Side-chain edits in a nanobody modelled against an EthD family reductase

The target is an EthD family reductase from Nitriliruptoria, or possibly one domain of it.

Target sequence: MKGRAEPPKNGASVAKLVVLYTKPEDIEGFDEYYRQTHMPLARRIAGARWSLTRITGTPRGGEAPYFLMAQASFDSDEVMQSALMSPEMRETGKDAAQMVQRFGNQATMLLGSDLQ

Starting nanobody, numbered sequentially along the chain: QVQLVESGGGLVQPGGSLRLSCAASGFTVSSNIMGWFRQDPGKEREFVAALFPGSSSGAYADSVKGRFTISRDNAKNTLYLQMNNPKPEDTAVYYCARISLGPGFDPNGPGTYWGQGTQVTVSS

Co-folded model of the target and the binder:
Amino acid sequence: MKGRAEPPKNGASVAKLVVLYTKPEDIEGFDEYYRQTHMPLARRIAGARWSLTRITGTPRGGEAPYFLMAQASFDSDEVMQSALMSPEMRETGKDAAQMVQRFGNQATMLLGSDLQ
Amino acid sequence: QVQLVESGGGLVQPGGSLRLSCAASGFTVSSNIMGWFRQDPGKEREFVAALFPGSSSGAYADSVKGRFTISRDNAKNTLYLQMNNPKPEDTAVYYCARISLGPGFDPNGPGTYWGQGTQVTVSS
Repeated sequence: MKGRAEPPKNGASVAKLVVLYTKPEDIEGFDEYYRQTHMPLARRIAGARWSLTRITGTPRGGEAPYFLMAQASFDSDEVMQSALMSPEMRETGKDAAQMVQRFGNQATMLLGSDLQ
Repeated sequence: QVQLVESGGGLVQPGGSLRLSCAASGFTVSSNIMGWFRQDPGKEREFVAALFPGSSSGAYADSVKGRFTISRDNAKNTLYLQMNNPKPEDTAVYYCARISLGPGFDPNGPGTYWGQGTQVTVSS
């Protein structure tokens, strides 16, 4: 058994915050800002384990409706609830709102939990 | 149409207890993120506690953890804040809220609906 990513105990499901970004007009500028400014704020959110995925297309072809998926995983709903109400989440969300305004795209936030 | 009516505020001794109530109408408490905030004059509202749909465990500000408990009664469509062992620094106007975090995750943002507030004074 590896000593790291074990499932949550006591029947708790991993909770997720999913952020879907639409394509910005200035991709290079957005990517630089996201990496250098936005993600350092997001990494301060207690209990969040981040995964970032560039959306590259659809199986049918054509332009995908999203450009970037950011996922935060939390060990439980309670941990996610505490994180969602934290000053660090608020600081990160304020930066995300300013970022999408600056780069002319949009962010959609979704809450969920892993199915087992 | 939507209303939040706080009650139960007043004067309490340090180390005592007080229970705040928030009667809601026009929406279902159990289907919304509900919370308690507090405010001193001249300051921004401070987060105290929140309770999410489907959860029986709340999220709390560090300053109140272990002393305050948020709960709801679905049959009465009412949110509660149980304040145990209050301290003088807990003196504030307490607001019930139907929280909308929006894209900025700011519970004080424009989508959040507020009650009128109830004064809690912890004497010392």

All structures and binding effects described here are inferred by computation rather than observed.

The first candidate combines S57->N in CDR2 with P107->L in CDR3. If tested, it should come out behind the template, meaning the best design so far, here the starting nanobody. N57 stays against target E78 but lacks the backbone hydrogen bond that S57 makes with target Q81, while L107 takes over the proline's contact with target M85. The binder also loses the backbone bond from F52 to Q81 and the contact of D106 with target R90. The two edits' effects cannot be separated here.

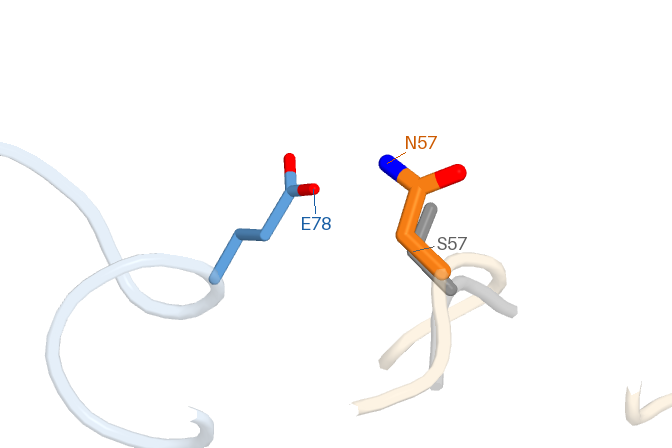
S57->N beside target E78, with the old side chain in gray, the new one in orange and target residues in blue. Only one of the repeated predictions is pictured each time, with dashes for its possible hydrogen bonds; the text counts only contacts that most of the models share.

L101->V, in CDR3, is a predicted loss for binding. The leucine rests on target M85, which the shorter valine only grazes. Binder P107 also leaves M85, and F52 and S57 lose their backbone bonds to Q81, so the leucine's reach may help seat both loops.

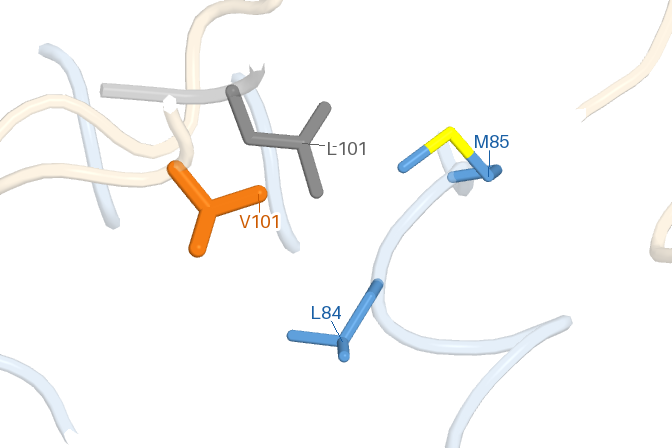
L101->V with target L84 and M85.

For this binder, pairing S57->D with L101->Y is expected to hinder binding severely. No reliable bound arrangement emerges, so there are no new contacts to read. An aspartate might be repelled by target E78, and a tyrosine might crowd M85, but both ideas are conjecture.

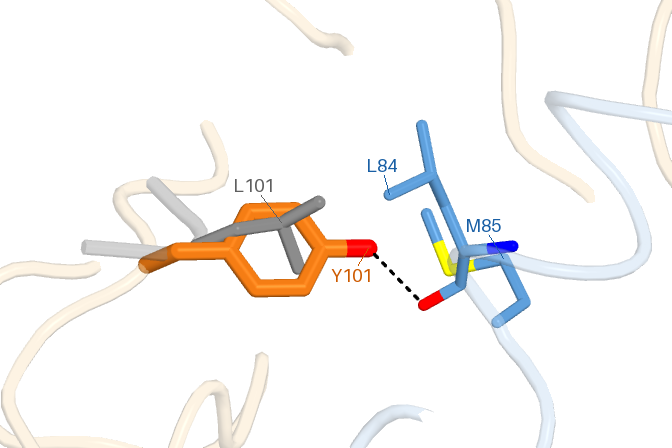
L101->Y with target L84 and M85.

On this prediction, S57->N alone would leave binding about the same. The asparagine lies against target E78 and hydrogen-bonds to it, perhaps offsetting the loss of the backbone bonds from binder positions 52 and 57 to Q81. This points to P107->L, alone or in combination, as the liability in the first candidate. The starting nanobody remains the template.

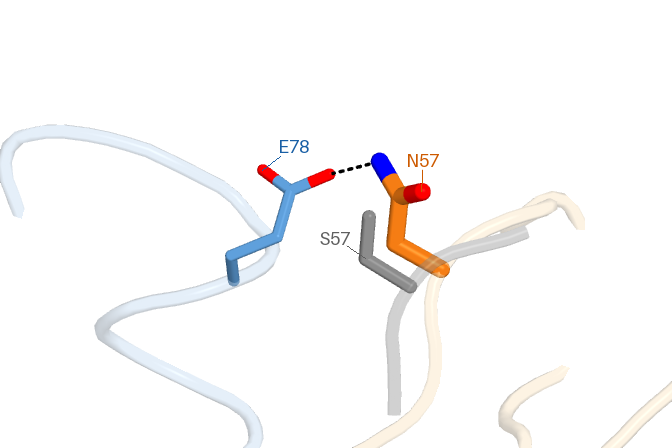
S57->N with target E78.

Through P103->L and F105->M the binder's CDR3 is modified, and its predicted affinity rises. P103 only brushes target G93 and M109, whereas the leucine settles among A96, A97 and V100 on a target helix and A107 and M109 on a strand. M105 keeps the phenylalanine's contacts with target L84, M89, G93 and M109, giving up L17. Covering this nonpolar patch with leucine is a plausible source of the gain, though neither edit is tried alone. Both pass into the template.

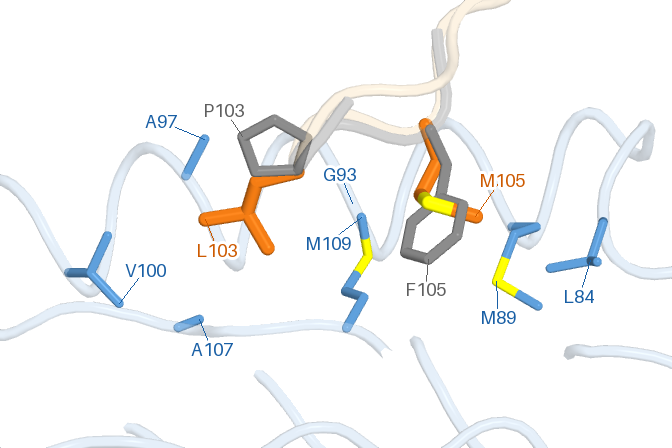
P103->L and F105->M with target L84, M89, G93, A97, V100, A107 and M109.

If S55->V in CDR2 is tested, it should come out ahead of the template. The serine hydrogen-bonds to target Q81, while the valine lies across D77, E78 and Q81. Even polar residues offer carbon surface along their side chains, and covering it appears to outweigh the loss of that bond and of one that binder S57 makes with E78 in the preceding template. V55 is carried forward.

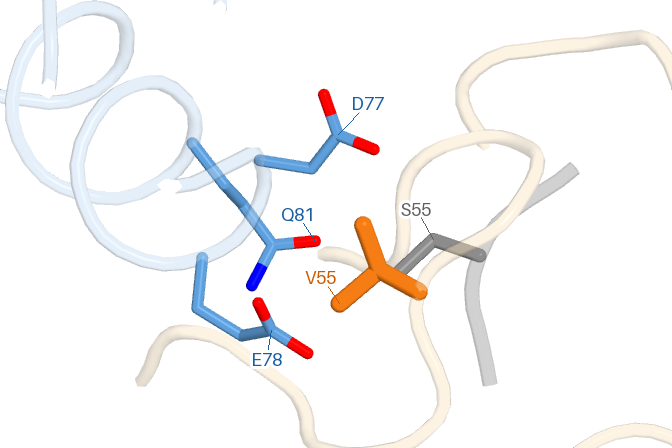
S55->V with target D77, E78 and Q81.

G102->K, in CDR3, is a computed loss for binding. Like the glycine, the lysine makes only glancing contact with target M109, and binder F52 gains a contact with target L111. These contacts do not explain the decline, although a charge near nonpolar surface or reduced loop freedom could contribute.

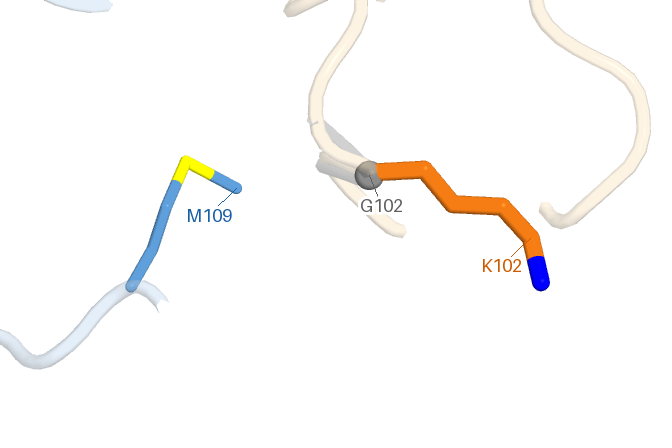
G102->K with target M109.

For this binder, the CDR2 pair A50->S and G58->L is predicted to hinder binding greatly. A50 sits against target M85, but the more polar serine only skims M85 and Q81, and L58 engages Q81 no more than the glycine does. Binder S57 now leans on target D77 and E78, V55 leaves E78, and the backbone bonds from F52 and S57 to Q81 disappear. The loop seems to be reseated, and either edit could be responsible.

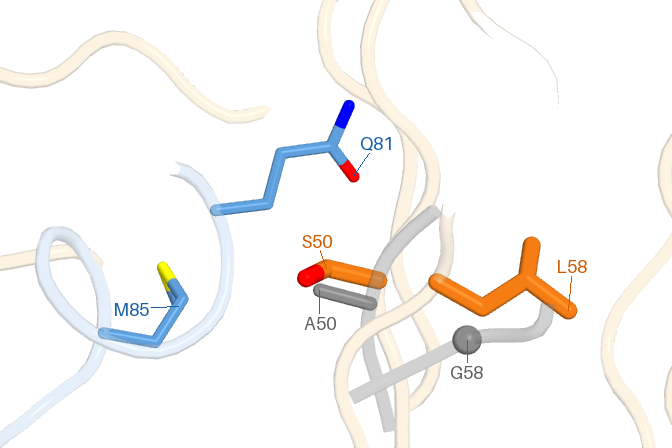
A50->S and G58->L with target Q81 and M85.

On this prediction, N108->A in CDR3 would make binding stronger. Neither side chain has a lasting contact with the target, so the interface offers no explanation, and an effect on the loop's own shape is only a possibility. A108 joins L103, M105 and V55 in the template.

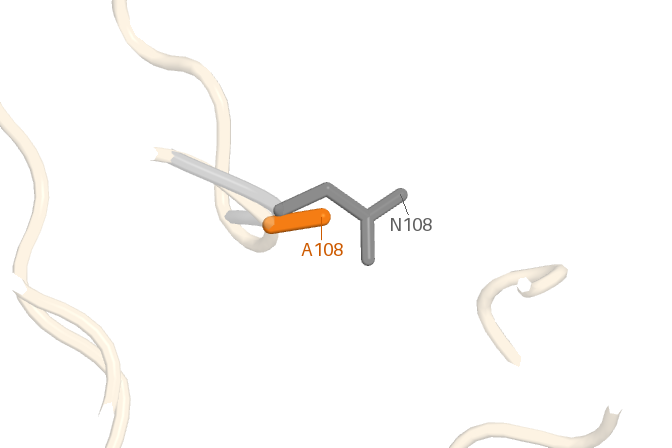
N108->A, with no target residue near enough to be drawn.

With G58->R alone, the binder's modelled affinity falls steeply. The arginine, like the glycine, is only in marginal contact with target Q81. Binder S57 gains contact with E78, but V55 loses both E78 and Q81, and F52 loses its backbone bond to Q81. Position 58 may need glycine's small size or backbone freedom for CDR2 to sit properly.

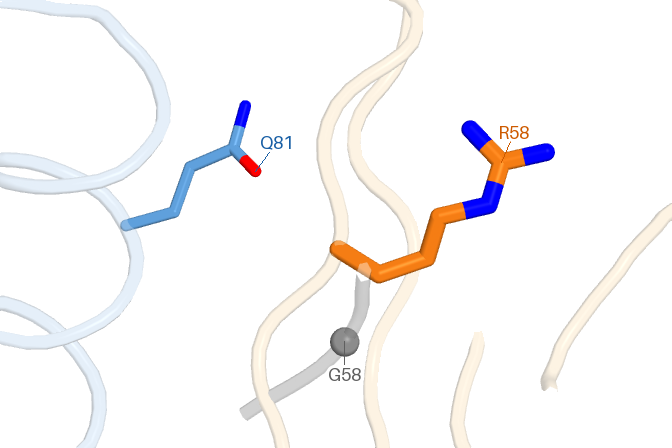
G58->R with target Q81.

If G104->W in CDR3 is tested, it should come out far behind the template. The glycine lies lightly along target R90, G93, K94 and A97. Tryptophan presses on K94 and A97, while neighbouring binder L103 loses target V100. The added contact brings no benefit, perhaps because a broad, rigid ring is hard to accommodate so close to the helix.

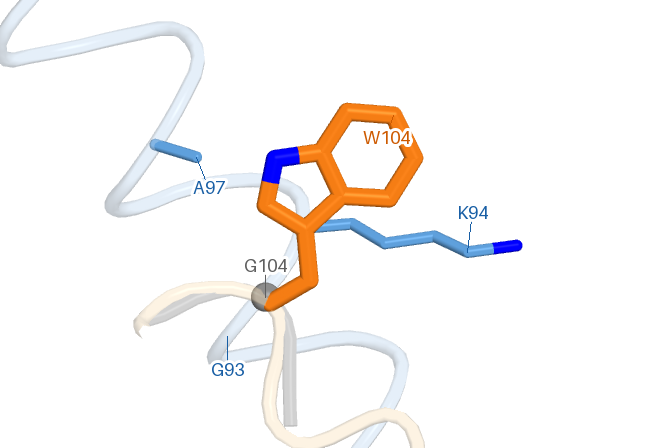
G104->W with target G93, K94 and A97.

F52->S in CDR2 with P107->Q in CDR3 is a large predicted loss for binding. S52 keeps the backbone bond to target Q81 and adds a further hydrogen bond there, but gives up the ring's packing against Q81, L84 and M85. Q107 lies against target R90 instead of M85. The whole binder shifts: its I33 and P53 meet target L111 and its L101 meets M109, while A50 leaves M85 and L103 leaves A96 and A97. Together the polar replacements probably remove the nonpolar cover around M85 that anchors the binder.

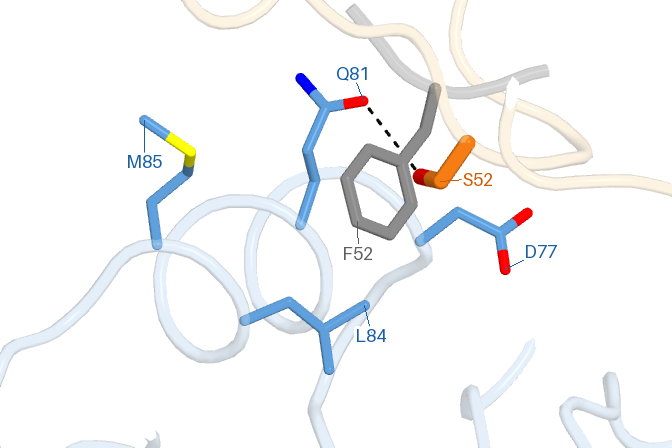
F52->S with target D77, Q81, L84 and M85.

For this binder, D106->Y in CDR3 is expected to hinder binding sharply. The template's aspartate forms a salt bridge with target R90; tyrosine touches R90 and M89 but cannot pair charges. Binder G104 gains a backbone-to-backbone hydrogen bond with target G93, yet L103 loses target V100 and A107, and M105 loses L84. The salt bridge may therefore also help position the neighbouring nonpolar side chains.

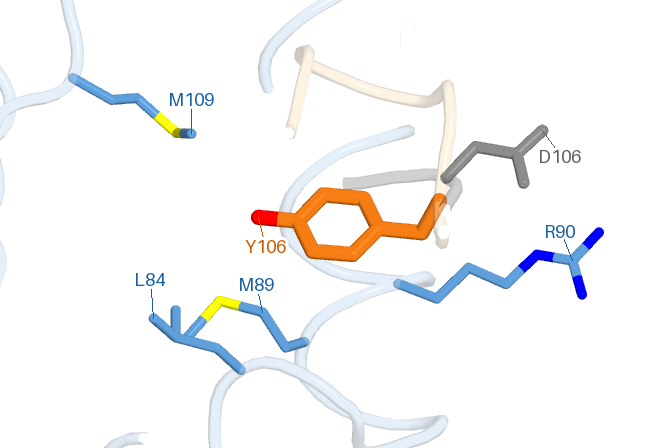
D106->Y with target L84, M89, R90 and M109.

On this prediction, G104->R would make little difference to binding, and the template keeps its glycine. The arginine rests on target A97, and binder L103 again loses V100. Since tryptophan costs that same contact, its loss cannot by itself explain the much poorer result there. A slender, flexible side chain may simply fit beside the helix more easily.

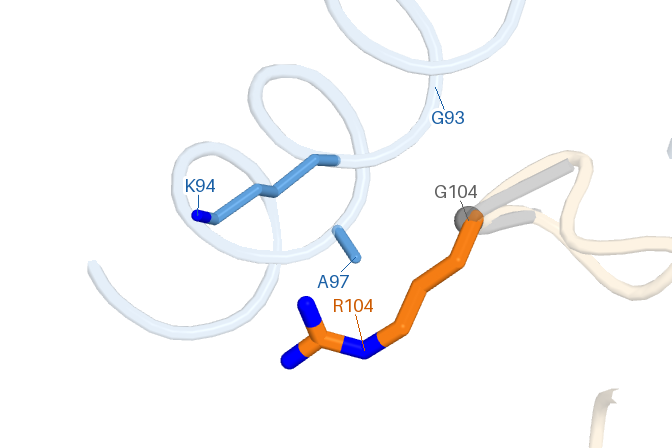
G104->R with target G93, K94 and A97.

Through V55->S and M105->F two starting residues are restored, and predicted affinity drops markedly. S55 trades the valine's packing against target D77, E78 and Q81 for a hydrogen bond to Q81. F105 reaches target L17 but loses G93. Elsewhere, binder A59 leaves M85, L103 leaves V100, and the salt bridge from D106 to R90 breaks. Undoing the earlier gain at position 55 probably contributes, so the phenylalanine's share is uncertain.

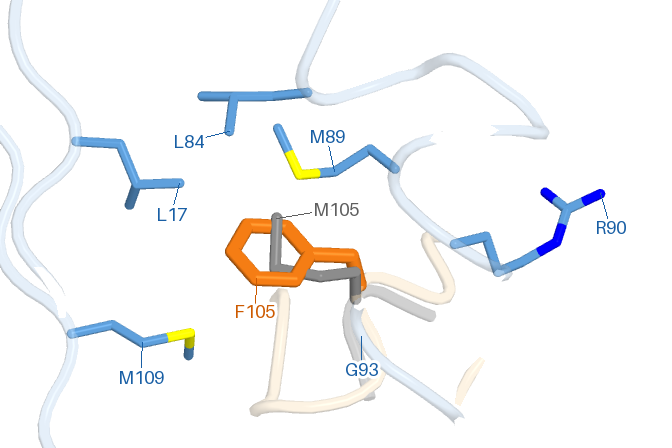
M105->F with target L17, L84, M89, R90, G93 and M109.

If M105->Y is tested, it should come out behind the template. Tyrosine retains the methionine's contacts with target L84, M89, G93 and M109 and adds R90, but binder L103 loses V100. Both aromatic replacements thus coincide with a less complete fit of L103, suggesting that flexible methionine shares this surface better.

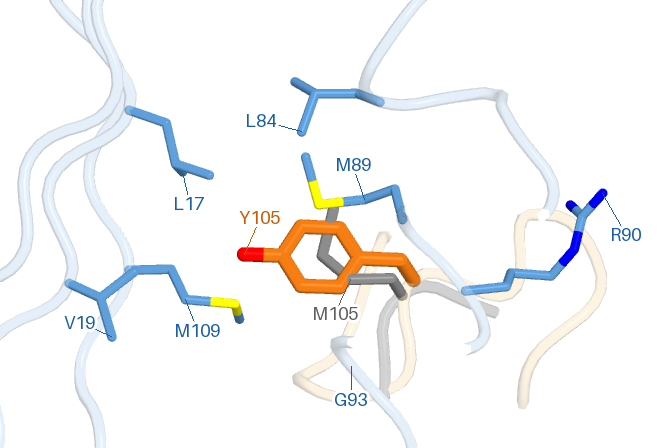
M105->Y with target L17, V19, L84, M89, R90, G93 and M109.

L103->F is a computed loss for binding. The ring keeps target A97, A107 and M109 but misses A96 and V100, and binder M105 loses L84. Branched leucine seems to match the space between helix and strand better than a larger, flat side chain.

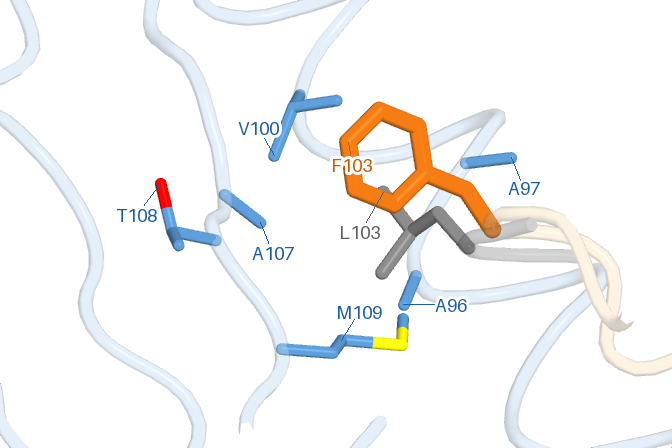
L103->F with target A96, A97, V100, A107, T108 and M109.

For this binder, D106->H is predicted to hinder binding severely. Histidine makes only faint contact with target R90, the salt bridge is gone, and binder L103 loses V100. Taken with the tyrosine result, this suggests that position 106 needs its negative charge, though both replacements are also bulkier.

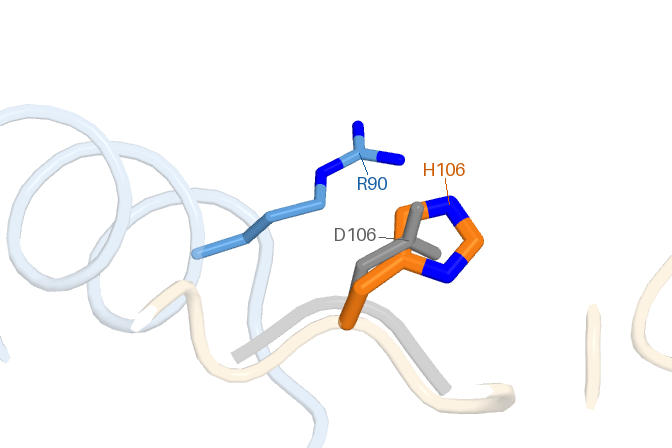
D106->H with target R90.

On this prediction, S56->N with G58->D in CDR2 would make binding much weaker. N56 loses the serine's faint contact with target E78, and D58 merely brushes E78 and Q81. As with arginine at 58, binder V55 leaves E78 and Q81, and F52 loses its backbone bond to Q81. The edits are not separated, but nonpolar, positive and negative replacements of G58 all accompany large predicted losses, which implicates removal of the glycine more than any particular charge.

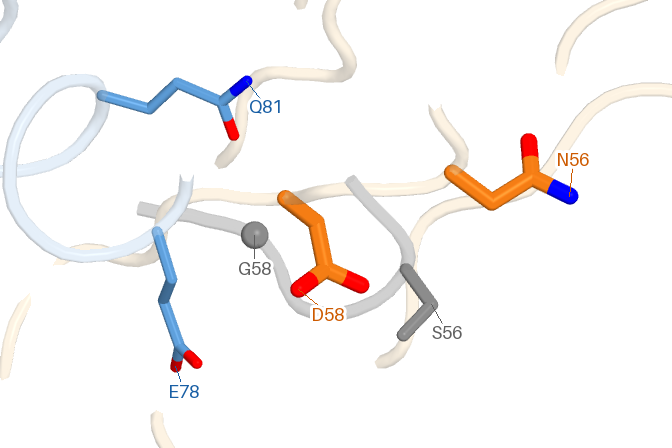
S56->N and G58->D with target E78 and Q81.

The best design overall carries S55->V, P103->L, F105->M and N108->A. It is predicted to bind far better than the starting nanobody, and its interface is modelled with confidence.

Final sequence: QVQLVESGGGLVQPGGSLRLSCAASGFTVSSNIMGWFRQDPGKEREFVAALFPGVSSGAYADSVKGRFTISRDNAKNTLYLQMNNPKPEDTAVYYCARISLGLGMDPAGPGTYWGQGTQVTVSS

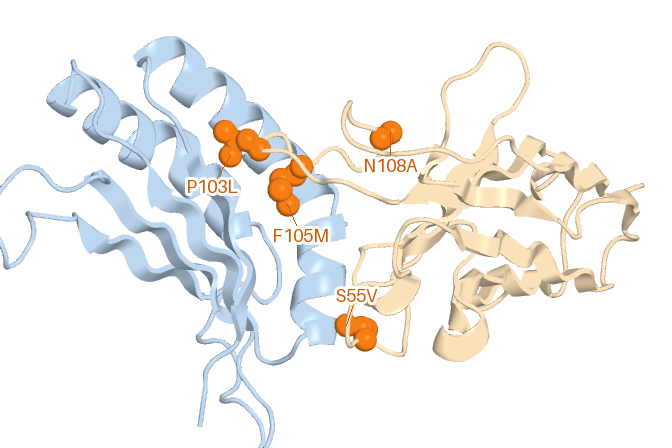
The whole final complex, with the target in pale blue, the binder in pale orange and the side chains that differ from the start as orange spheres.

The predictions favor a binder that covers the target's nonpolar surface with closely fitting side chains. Around target M85, that means keeping framework F47, CDR2 residues A50, F52 and A59, and P107 in CDR3, with leucine rather than valine at 101. Along target D77, E78 and Q81, they favor valine at 55, backbone hydrogen bonds from 52 and 57 to Q81, and glycine at 58. In CDR3 they favor leucine at 103 for the patch spanning target A96 to M109, flexible methionine at 105 against L84, M89, G93 and M109, and aspartate at 106 to pair with R90. Alanine at 108 is preferred for reasons the contacts do not reveal.

The predictions argue against aromatic rings at binder positions 103 to 106, lysine at 102, replacing G58, and polar substitutions around target M85, although those last are tried only alongside other edits. A new contact does not guarantee stronger modelled binding, and each edit is best judged together with what its neighbours lose.